# Side-chain changes in a nanobody against an Actinomycetes DUF7455 protein

The surface covered by the nanobody (VHH) on its target, a DUF7455 domain-containing protein from Actinomycetes, comprised two loops, a helix and neighbouring strand residues. One loop presented an aspartate beside an arginine, and the other a leucine, small alanines and a second aspartate. The helix mixed nonpolar side chains with a glutamine and a lysine.

Target sequence: MTPTLMPPPETAARPTTGERCDRCSAAAKVRILLADGAGDLVFCGHHANKYAEQLVKIAVDYVVDPEVTWRGSDMMSKN

Starting nanobody: DVQLVESGGGLVQAGGSLRLSCAASGFTDDPQLEYWGRQAPGKGREWVSGIISAIGLIAYASSVKGRFTISRDNAKNTLYLQMNNLKPEDTALYYCARIVYDPETKKPFAYWGQGTQVTVSS

All structures and binding effects described here were computed, and none were measured. Residues are numbered sequentially along each chain, without an antibody numbering scheme. A script chose the changes, all of them in the nanobody. Each variant was compared with the parent sequence, the best design up to that point, and its changes were discarded unless stated otherwise.

## 1. Positions 32, 52, 57 and 109

The changes were glutamine 32 to serine (CDR1), isoleucine 52 to valine and leucine 57 to tyrosine (CDR2), and phenylalanine 109 to isoleucine (CDR3). Gln32 had rested on target Lys57 and Ile58, and Leu57 on target Asp22, Arg23 and Phe43. Ile52 and Phe109 had made only glancing contacts.

Predicted binding was weaker. Ser32 kept only target Lys57, while Tyr57 hydrogen-bonded to target Asp22 and traded Arg23 and Phe43 for Leu41. The lost packing may have outweighed the new bond.

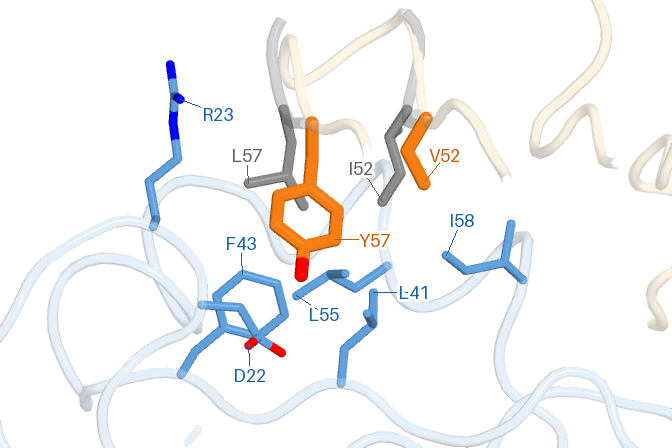
Leucine 57 to tyrosine and isoleucine 52 to valine, with target Asp22, Arg23, Phe43 and Ile58 (old side chains gray, new ones orange, target residues blue). Only one of the repeated predictions is pictured each time, with dashes for its possible hydrogen bonds; only those that persist from model to model count as bonds in the text.

## 2. Positions 55, 59, 108 and 110

This variant combined isoleucine 55 to serine and alanine 59 to asparagine in CDR2 with proline 108 to tyrosine and alanine 110 to asparagine in CDR3. On the target, Ile55 had covered Tyr51 and Gln54, Ala59 had grazed Asp22 and Leu41, and Pro108 had met Ala35 and Ile58. The Ala110 backbone had hydrogen-bonded to target Asp36.

The predicted loss was large. No reliable pose emerged, so contacts could not identify the cause.

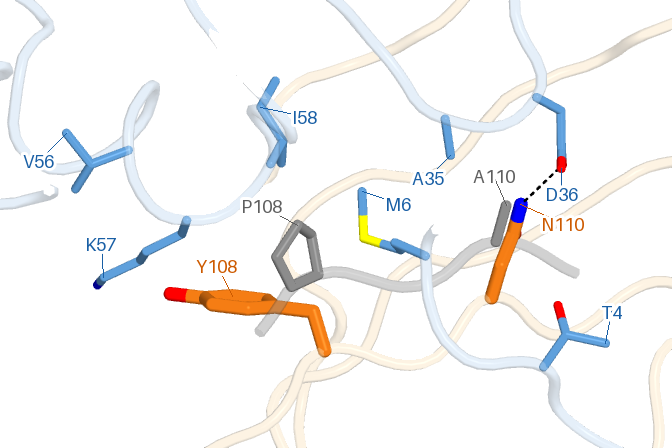
Proline 108 to tyrosine and alanine 110 to asparagine, with target Ala35, Asp36 and Ile58.

## 3. Position 55

Changing isoleucine 55 to aspartate replaced the side chain lying against Tyr51 and Gln54 of the target helix.

This was predicted to destabilize the complex. Asp55 still touched Tyr51 and hydrogen-bonded to Gln54, but the nanobody shifted and its Leu57 left target Asp22. One hydrogen bond probably did not repay the cost of putting a charge where a hydrocarbon had fitted.

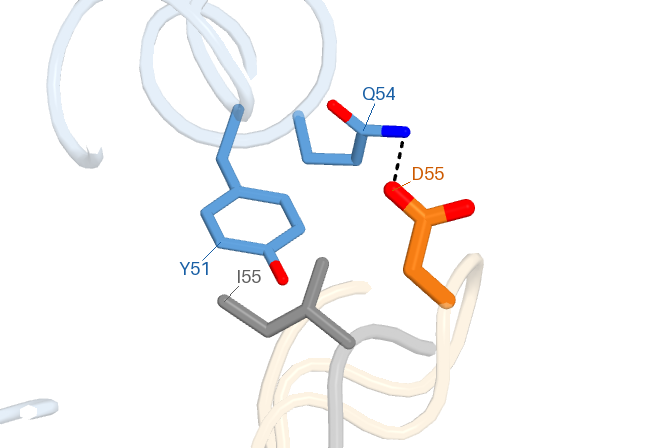
Isoleucine 55 to aspartate, with target Tyr51 and Gln54.

## 4. Positions 54, 55, 109 and 110

Alanine 54 to tyrosine and isoleucine 55 to valine accompanied phenylalanine 109 to tyrosine and alanine 110 to arginine. In CDR2, Ala54 had brushed target Gln54, beside the helix contact of Ile55. Phe109 had skimmed target Ala35 and Asp36, and Ala110 had bonded to Asp36.

Predicted binding was far weaker, and the nanobody could not be placed with confidence. The added bulk may have crowded the interface.

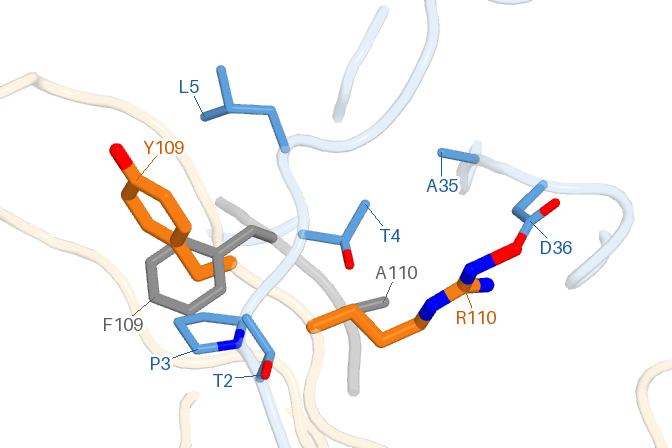
Alanine 110 to arginine and phenylalanine 109 to tyrosine, with target Leu5, Ala35 and Asp36.

## 5. Position 57

Leucine 57 to tyrosine was made alone, at the contact with target Asp22, Arg23 and Phe43.

The change was expected to reduce affinity. Tyr57 hydrogen-bonded to target Asp22 and lay against Leu41 and Phe43, but lost Arg23, as in variant 1. A compact, branched side chain apparently fitted this site better than a long, flat ring.

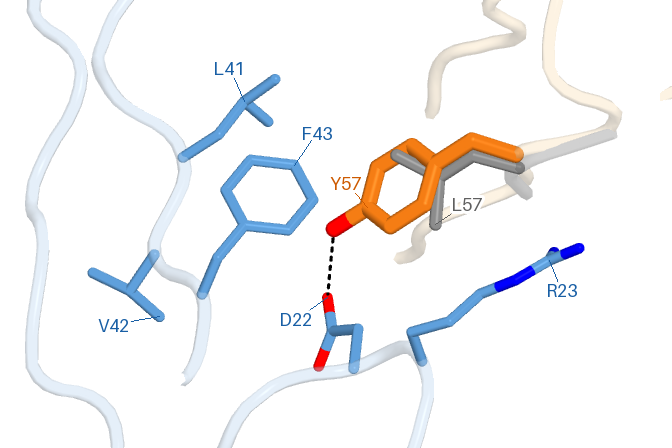
Leucine 57 to tyrosine, with target Asp22, Arg23, Leu41 and Phe43.

## 6. Position 109

Phenylalanine 109 to valine removed a ring that had only grazed target Ala35 and Asp36.

Predicted binding was essentially unchanged. Val109 made no persistent target contact, suggesting that the ring had contributed little.

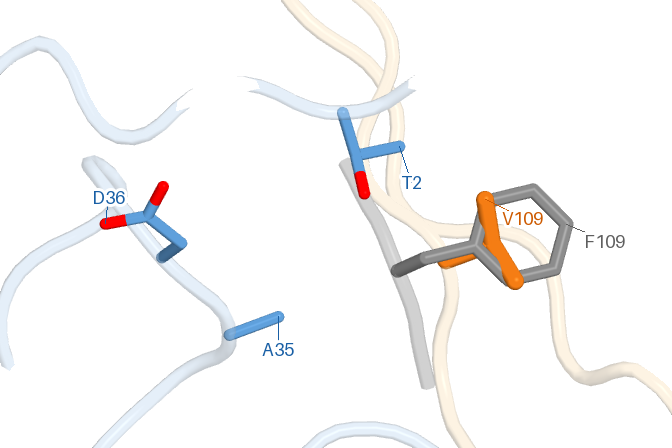
Phenylalanine 109 to valine, with target Thr2, Ala35 and Asp36.

## 7. Positions 55 and 110

Isoleucine 55 to threonine was paired with alanine 110 to methionine. Ile55 had contacted target Tyr51 and Gln54, and Ala110 target Asp36.

The result was a predicted loss. In a shifted pose, Thr55 no longer reached Tyr51, Met110 lacked the backbone bond to Asp36, and nanobody Leu57 left target Asp22 and Phe43. Either change could have displaced the binder.

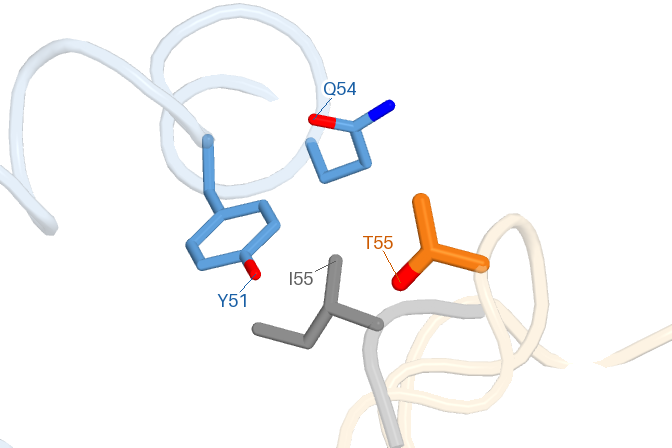
Isoleucine 55 to threonine, with target Tyr51 and Gln54.

## 8. Position 108

Proline 108 to valine altered a CDR3 residue seated on target Ala35 and Ile58.

Expected affinity stayed about the same. Val108 touched that area only lightly, while nanobody Trp47 gained a contact with target Leu34, possibly offsetting the looser fit.

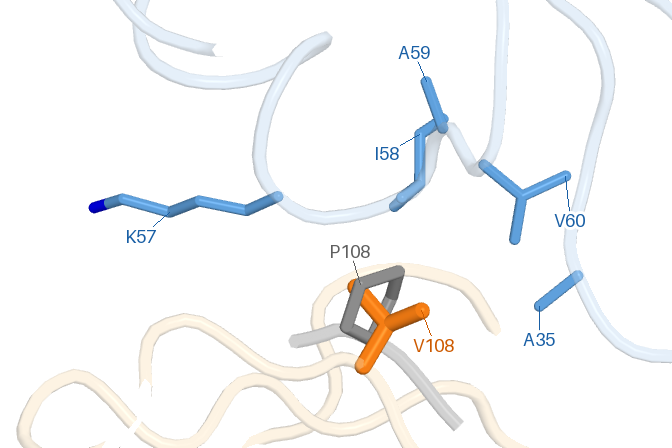
Proline 108 to valine, with target Ala35, Lys57, Ile58 and Ala59.

## 9. Position 107

Lysine 107 to arginine affected a CDR3 residue with no lasting target contact.

Neither a gain nor a loss was predicted. Arg107 also stayed free of the target and kept the positive charge, which probably left the interface undisturbed.

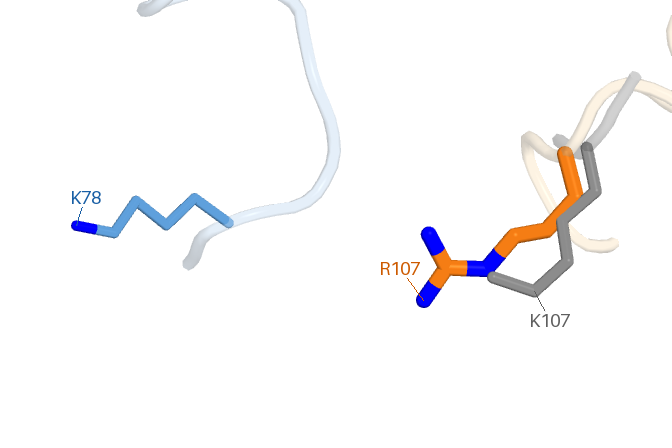
Lysine 107 to arginine, with target Lys78.

## 10. Positions 33, 35, 57 and 99

Leucine 33 to methionine and tyrosine 35 to arginine (CDR1) were combined with leucine 57 to phenylalanine (CDR2) and isoleucine 99 to proline (CDR3). Leu33 had touched target Leu34, Tyr35 target Ala38, Leu57 the site around target Arg23, and Ile99 target Ala35 and Ile58.

The set was predicted to destabilize the complex severely, and no dependable model of it resulted. Proline may have distorted the base of CDR3, although its effect was not isolated.

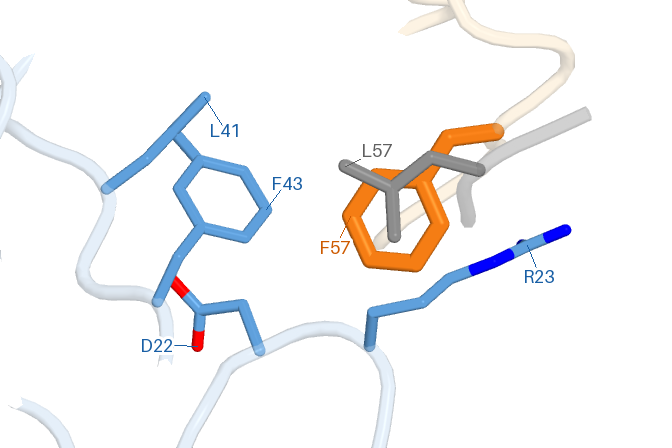
Leucine 57 to phenylalanine, with target Asp22, Arg23, Leu41 and Phe43.

## 11. Positions 57, 101, 108 and 109

Leucine 57 to aspartate came with three CDR3 changes: tyrosine 101 to glutamate, proline 108 to tryptophan and phenylalanine 109 to histidine. Leu57 had covered target Asp22, Arg23 and Phe43, Tyr101 target Lys57, and Pro108 target Ala35 and Ile58. Phe109 had been peripheral.

A large predicted loss followed, with the binding geometry unresolved. Repulsion between the new Asp57 and target Asp22 was one possible contributor.

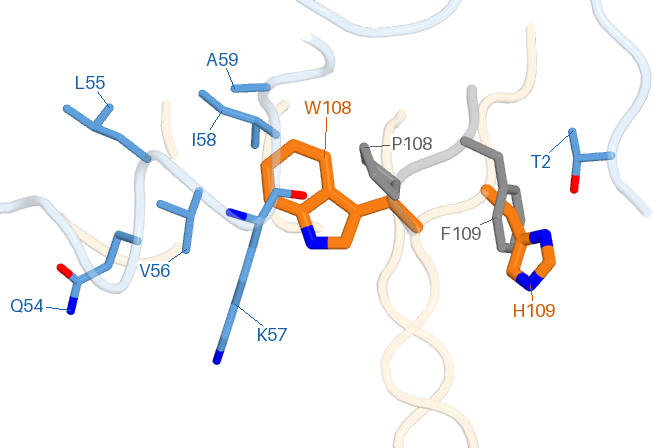
Proline 108 to tryptophan and phenylalanine 109 to histidine, superposed on the parent's pose, with target Gln54, Lys57 and Ile58.

## 12. Positions 35, 55, 99 and 109

The changes were tyrosine 35 to arginine, isoleucine 55 to valine, isoleucine 99 to leucine and phenylalanine 109 to methionine. Tyr35 had met target Ala38, Ile55 the target helix, and Ile99 target Ala35 and Ile58, with Phe109 at the margin.

Predicted binding was weaker. Arg35 hydrogen-bonded to the target backbone at Ala38 and Asp40, Val55 met target Tyr51 and Leu55, and Leu99 moved to target Leu34 and Ala38. However, the pose shifted, separating nanobody Gln32, Trp47 and Leu57 from target Lys57, Leu41 and Phe43, respectively. The new contacts seemingly did not compensate.

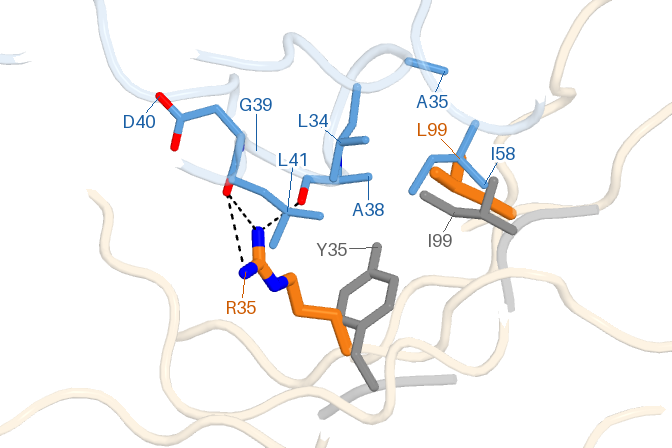
Isoleucine 99 to leucine and tyrosine 35 to arginine, with target Leu34, Ala38, Asp40 and Ile58.

## 13. Position 55

Isoleucine 55 to glutamine put a neutral, polar side chain at the contact with target Tyr51 and Gln54.

This was expected to reduce affinity. Gln55 scarcely reached Gln54, the nanobody moved, and its Leu57 lost target Asp22 and Phe43. Together with variant 3, this suggested that the nonpolar shape of isoleucine helped to seat CDR2.

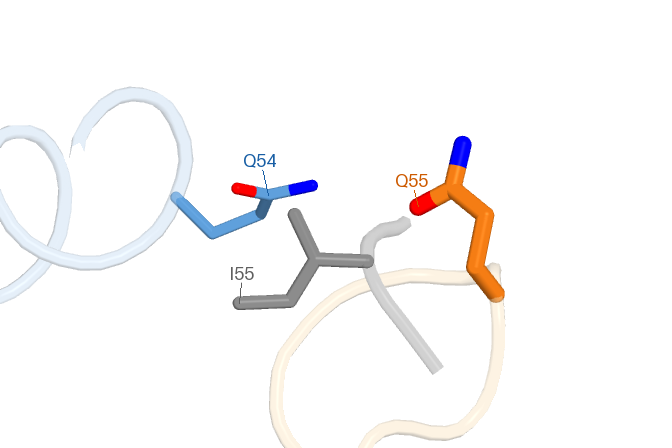
Isoleucine 55 to glutamine, with the parent superposed on the variant's pose beside target Gln54.

## 14. Position 32

Glutamine 32 to aspartate shortened a CDR1 side chain that had rested on target Lys57 and Ile58.

Predicted binding was stronger, and this variant became the parent sequence. Asp32 retained only the Lys57 contact, and nanobody Trp47 gained target Leu34. Attraction between the acid and the lysine was a plausible reason, although no salt bridge was modelled.

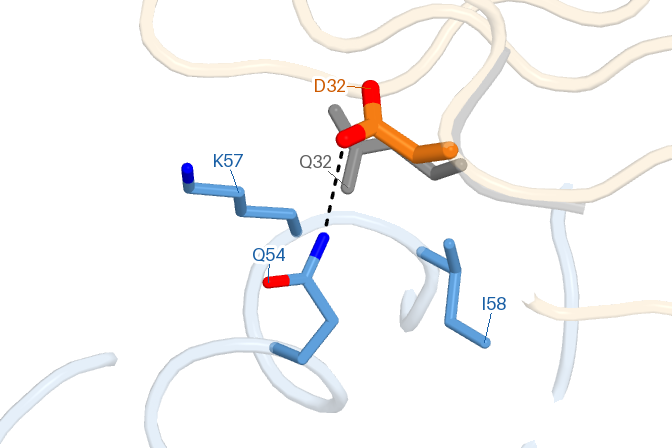
Glutamine 32 to aspartate, with target Gln54, Lys57 and Ile58.

## 15. Positions 55 and 101

Isoleucine 55 to leucine was paired with tyrosine 101 to proline. Both original residues had leaned on the target helix, Ile55 at Tyr51 and Gln54, and Tyr101 at Lys57.

The pair was expected to reduce affinity sharply, and no credible pose was found. Altered branching at position 55 or a constrained CDR3 backbone could have been responsible.

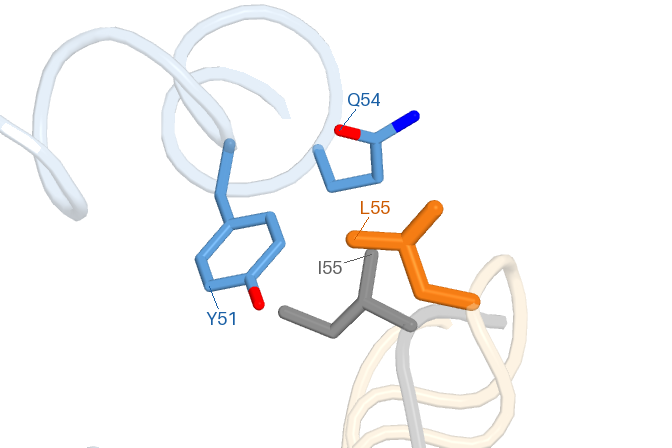
Isoleucine 55 to leucine, with target Tyr51 and Gln54.

## 16. Positions 109 and 110

Phenylalanine 109 to isoleucine accompanied alanine 110 to glutamine. In this parent, Phe109 had no stable target contact and Ala110 lay against target Asp36.

The pair was predicted to stabilize the complex, and both changes were carried forward. Gln110 contacted target Ala35 and hydrogen-bonded to the Asp36 backbone, while nanobody Ile99 and Pro108 released Ala35. Ile109 stayed off the target. The glutamine's hydrogen bond offered a likely explanation, but neither change was tested alone.

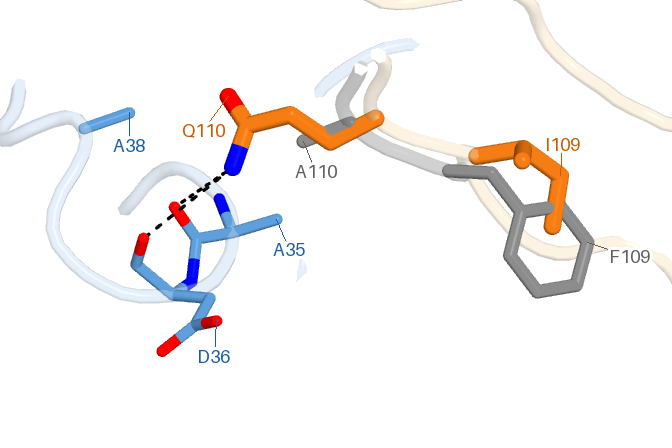
Alanine 110 to glutamine and phenylalanine 109 to isoleucine, with target Ala35, Asp36 and Ala38.

## 17. Positions 54 and 57

Alanine 54 to serine was combined with leucine 57 to tryptophan. Ala54 had brushed target Gln54, and Leu57 had covered target Asp22, Arg23 and Phe43.

A loss was predicted. Ser54 remained marginal, and Trp57 exchanged target Phe43 for Leu41. Nanobody Trp47 gained a bond to the target Ala38 backbone but left Leu34 and Leu41, and nanobody Leu33 also lost target Leu34. The larger ring may have disturbed neighbouring packing.

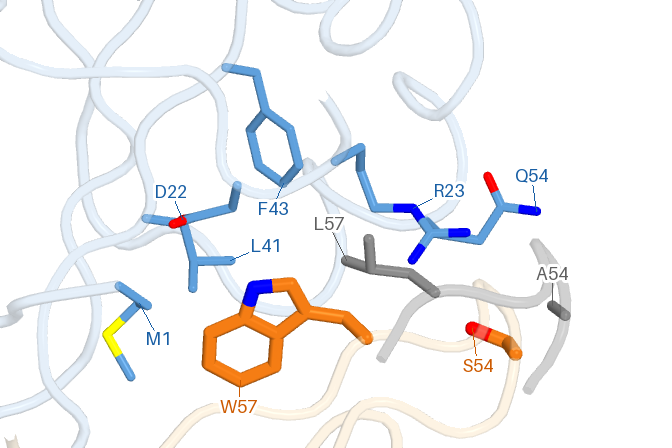
Leucine 57 to tryptophan and alanine 54 to serine, with target Asp22, Arg23, Leu41, Phe43 and Gln54.

## 18. Positions 33, 35, 101 and 106

Leucine 33 to tyrosine and tyrosine 35 to asparagine in CDR1 joined tyrosine 101 to tryptophan and lysine 106 to arginine in CDR3. The old residues had touched target Leu34, Ala38, Lys57 and Asn79, respectively.

The combination was expected to enhance affinity, and all four changes were kept. Tyr33 spanned target Leu34, Ala38 and Ile58 and hydrogen-bonded to the Ala38 backbone. Asn35 and Arg106 preserved the earlier contacts, and Trp101 reached target Asn79 as well as Lys57. Nanobody Trp47 traded target Leu34 and Leu41 for Gly39 and a bond to the Ala38 backbone. The smaller Asn35 may have made room for Tyr33, although the individual contributions were not separated.

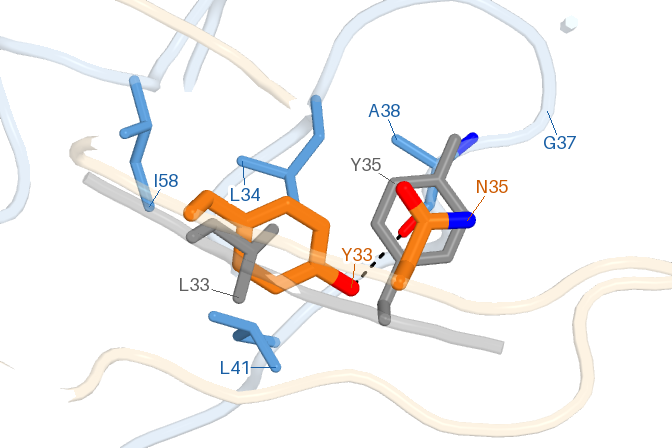
Leucine 33 to tyrosine and tyrosine 35 to asparagine, with target Leu34, Ala38 and Ile58.

## The resulting design and the target's preferences

Variant 18 was the best design overall, with far stronger predicted binding than the starting nanobody. It carried Asp32, Tyr33, Asn35, Trp101, Arg106, Ile109 and Gln110.

Final nanobody: DVQLVESGGGLVQAGGSLRLSCAASGFTDDPDYENWGRQAPGKGREWVSGIISAIGLIAYASSVKGRFTISRDNAKNTLYLQMNNLKPEDTALYYCARIVWDPETRKPIQYWGQGTQVTVSS

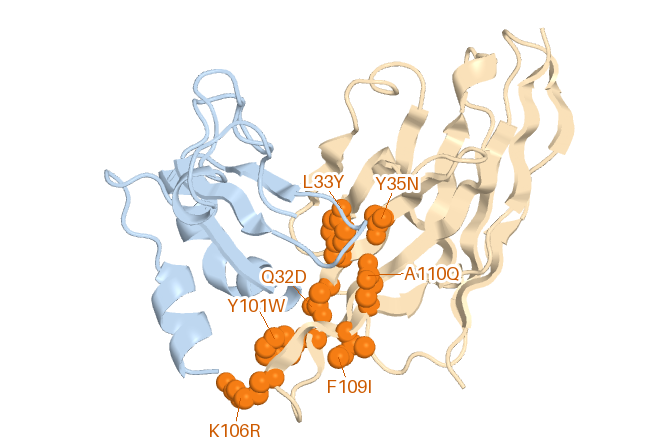
The final complex, with the target pale blue, the nanobody pale orange and side chains that differ from the start as orange spheres.

The predictions favored branched aliphatic side chains in CDR2, with Ile55 against target Tyr51 and Gln54, and Leu57 among target Asp22, Arg23, Leu41 and Phe43. Alongside them, the backbone of nanobody residues 55 and 56 hydrogen-bonded to target Arg23. Near target Lys57, they favored an aspartate at nanobody position 32, the only predicted gain traced to a single change. An aromatic residue at position 101 also covered that lysine, while nanobody Ile52, Ile99 and Pro108 surrounded target Ile58.

At the target loop from Leu34 to Gly39, the favored designs combined packing with hydrogen bonds to the backbone, through nanobody Tyr33, Trp47 and Gln110. Framework Arg45 added a salt bridge to target Asp36. Nanobody positions 107 to 109 each tolerated the single change tested there.

The predictions argued against polar or charged residues at position 55 and tyrosine at position 57. Every other replacement at these two sites, and proline at 99 or 101, also accompanied a predicted loss, although only in combination with other changes. New hydrogen bonds did not bring a predicted gain when they came at the expense of the packing around Ile55 and Leu57.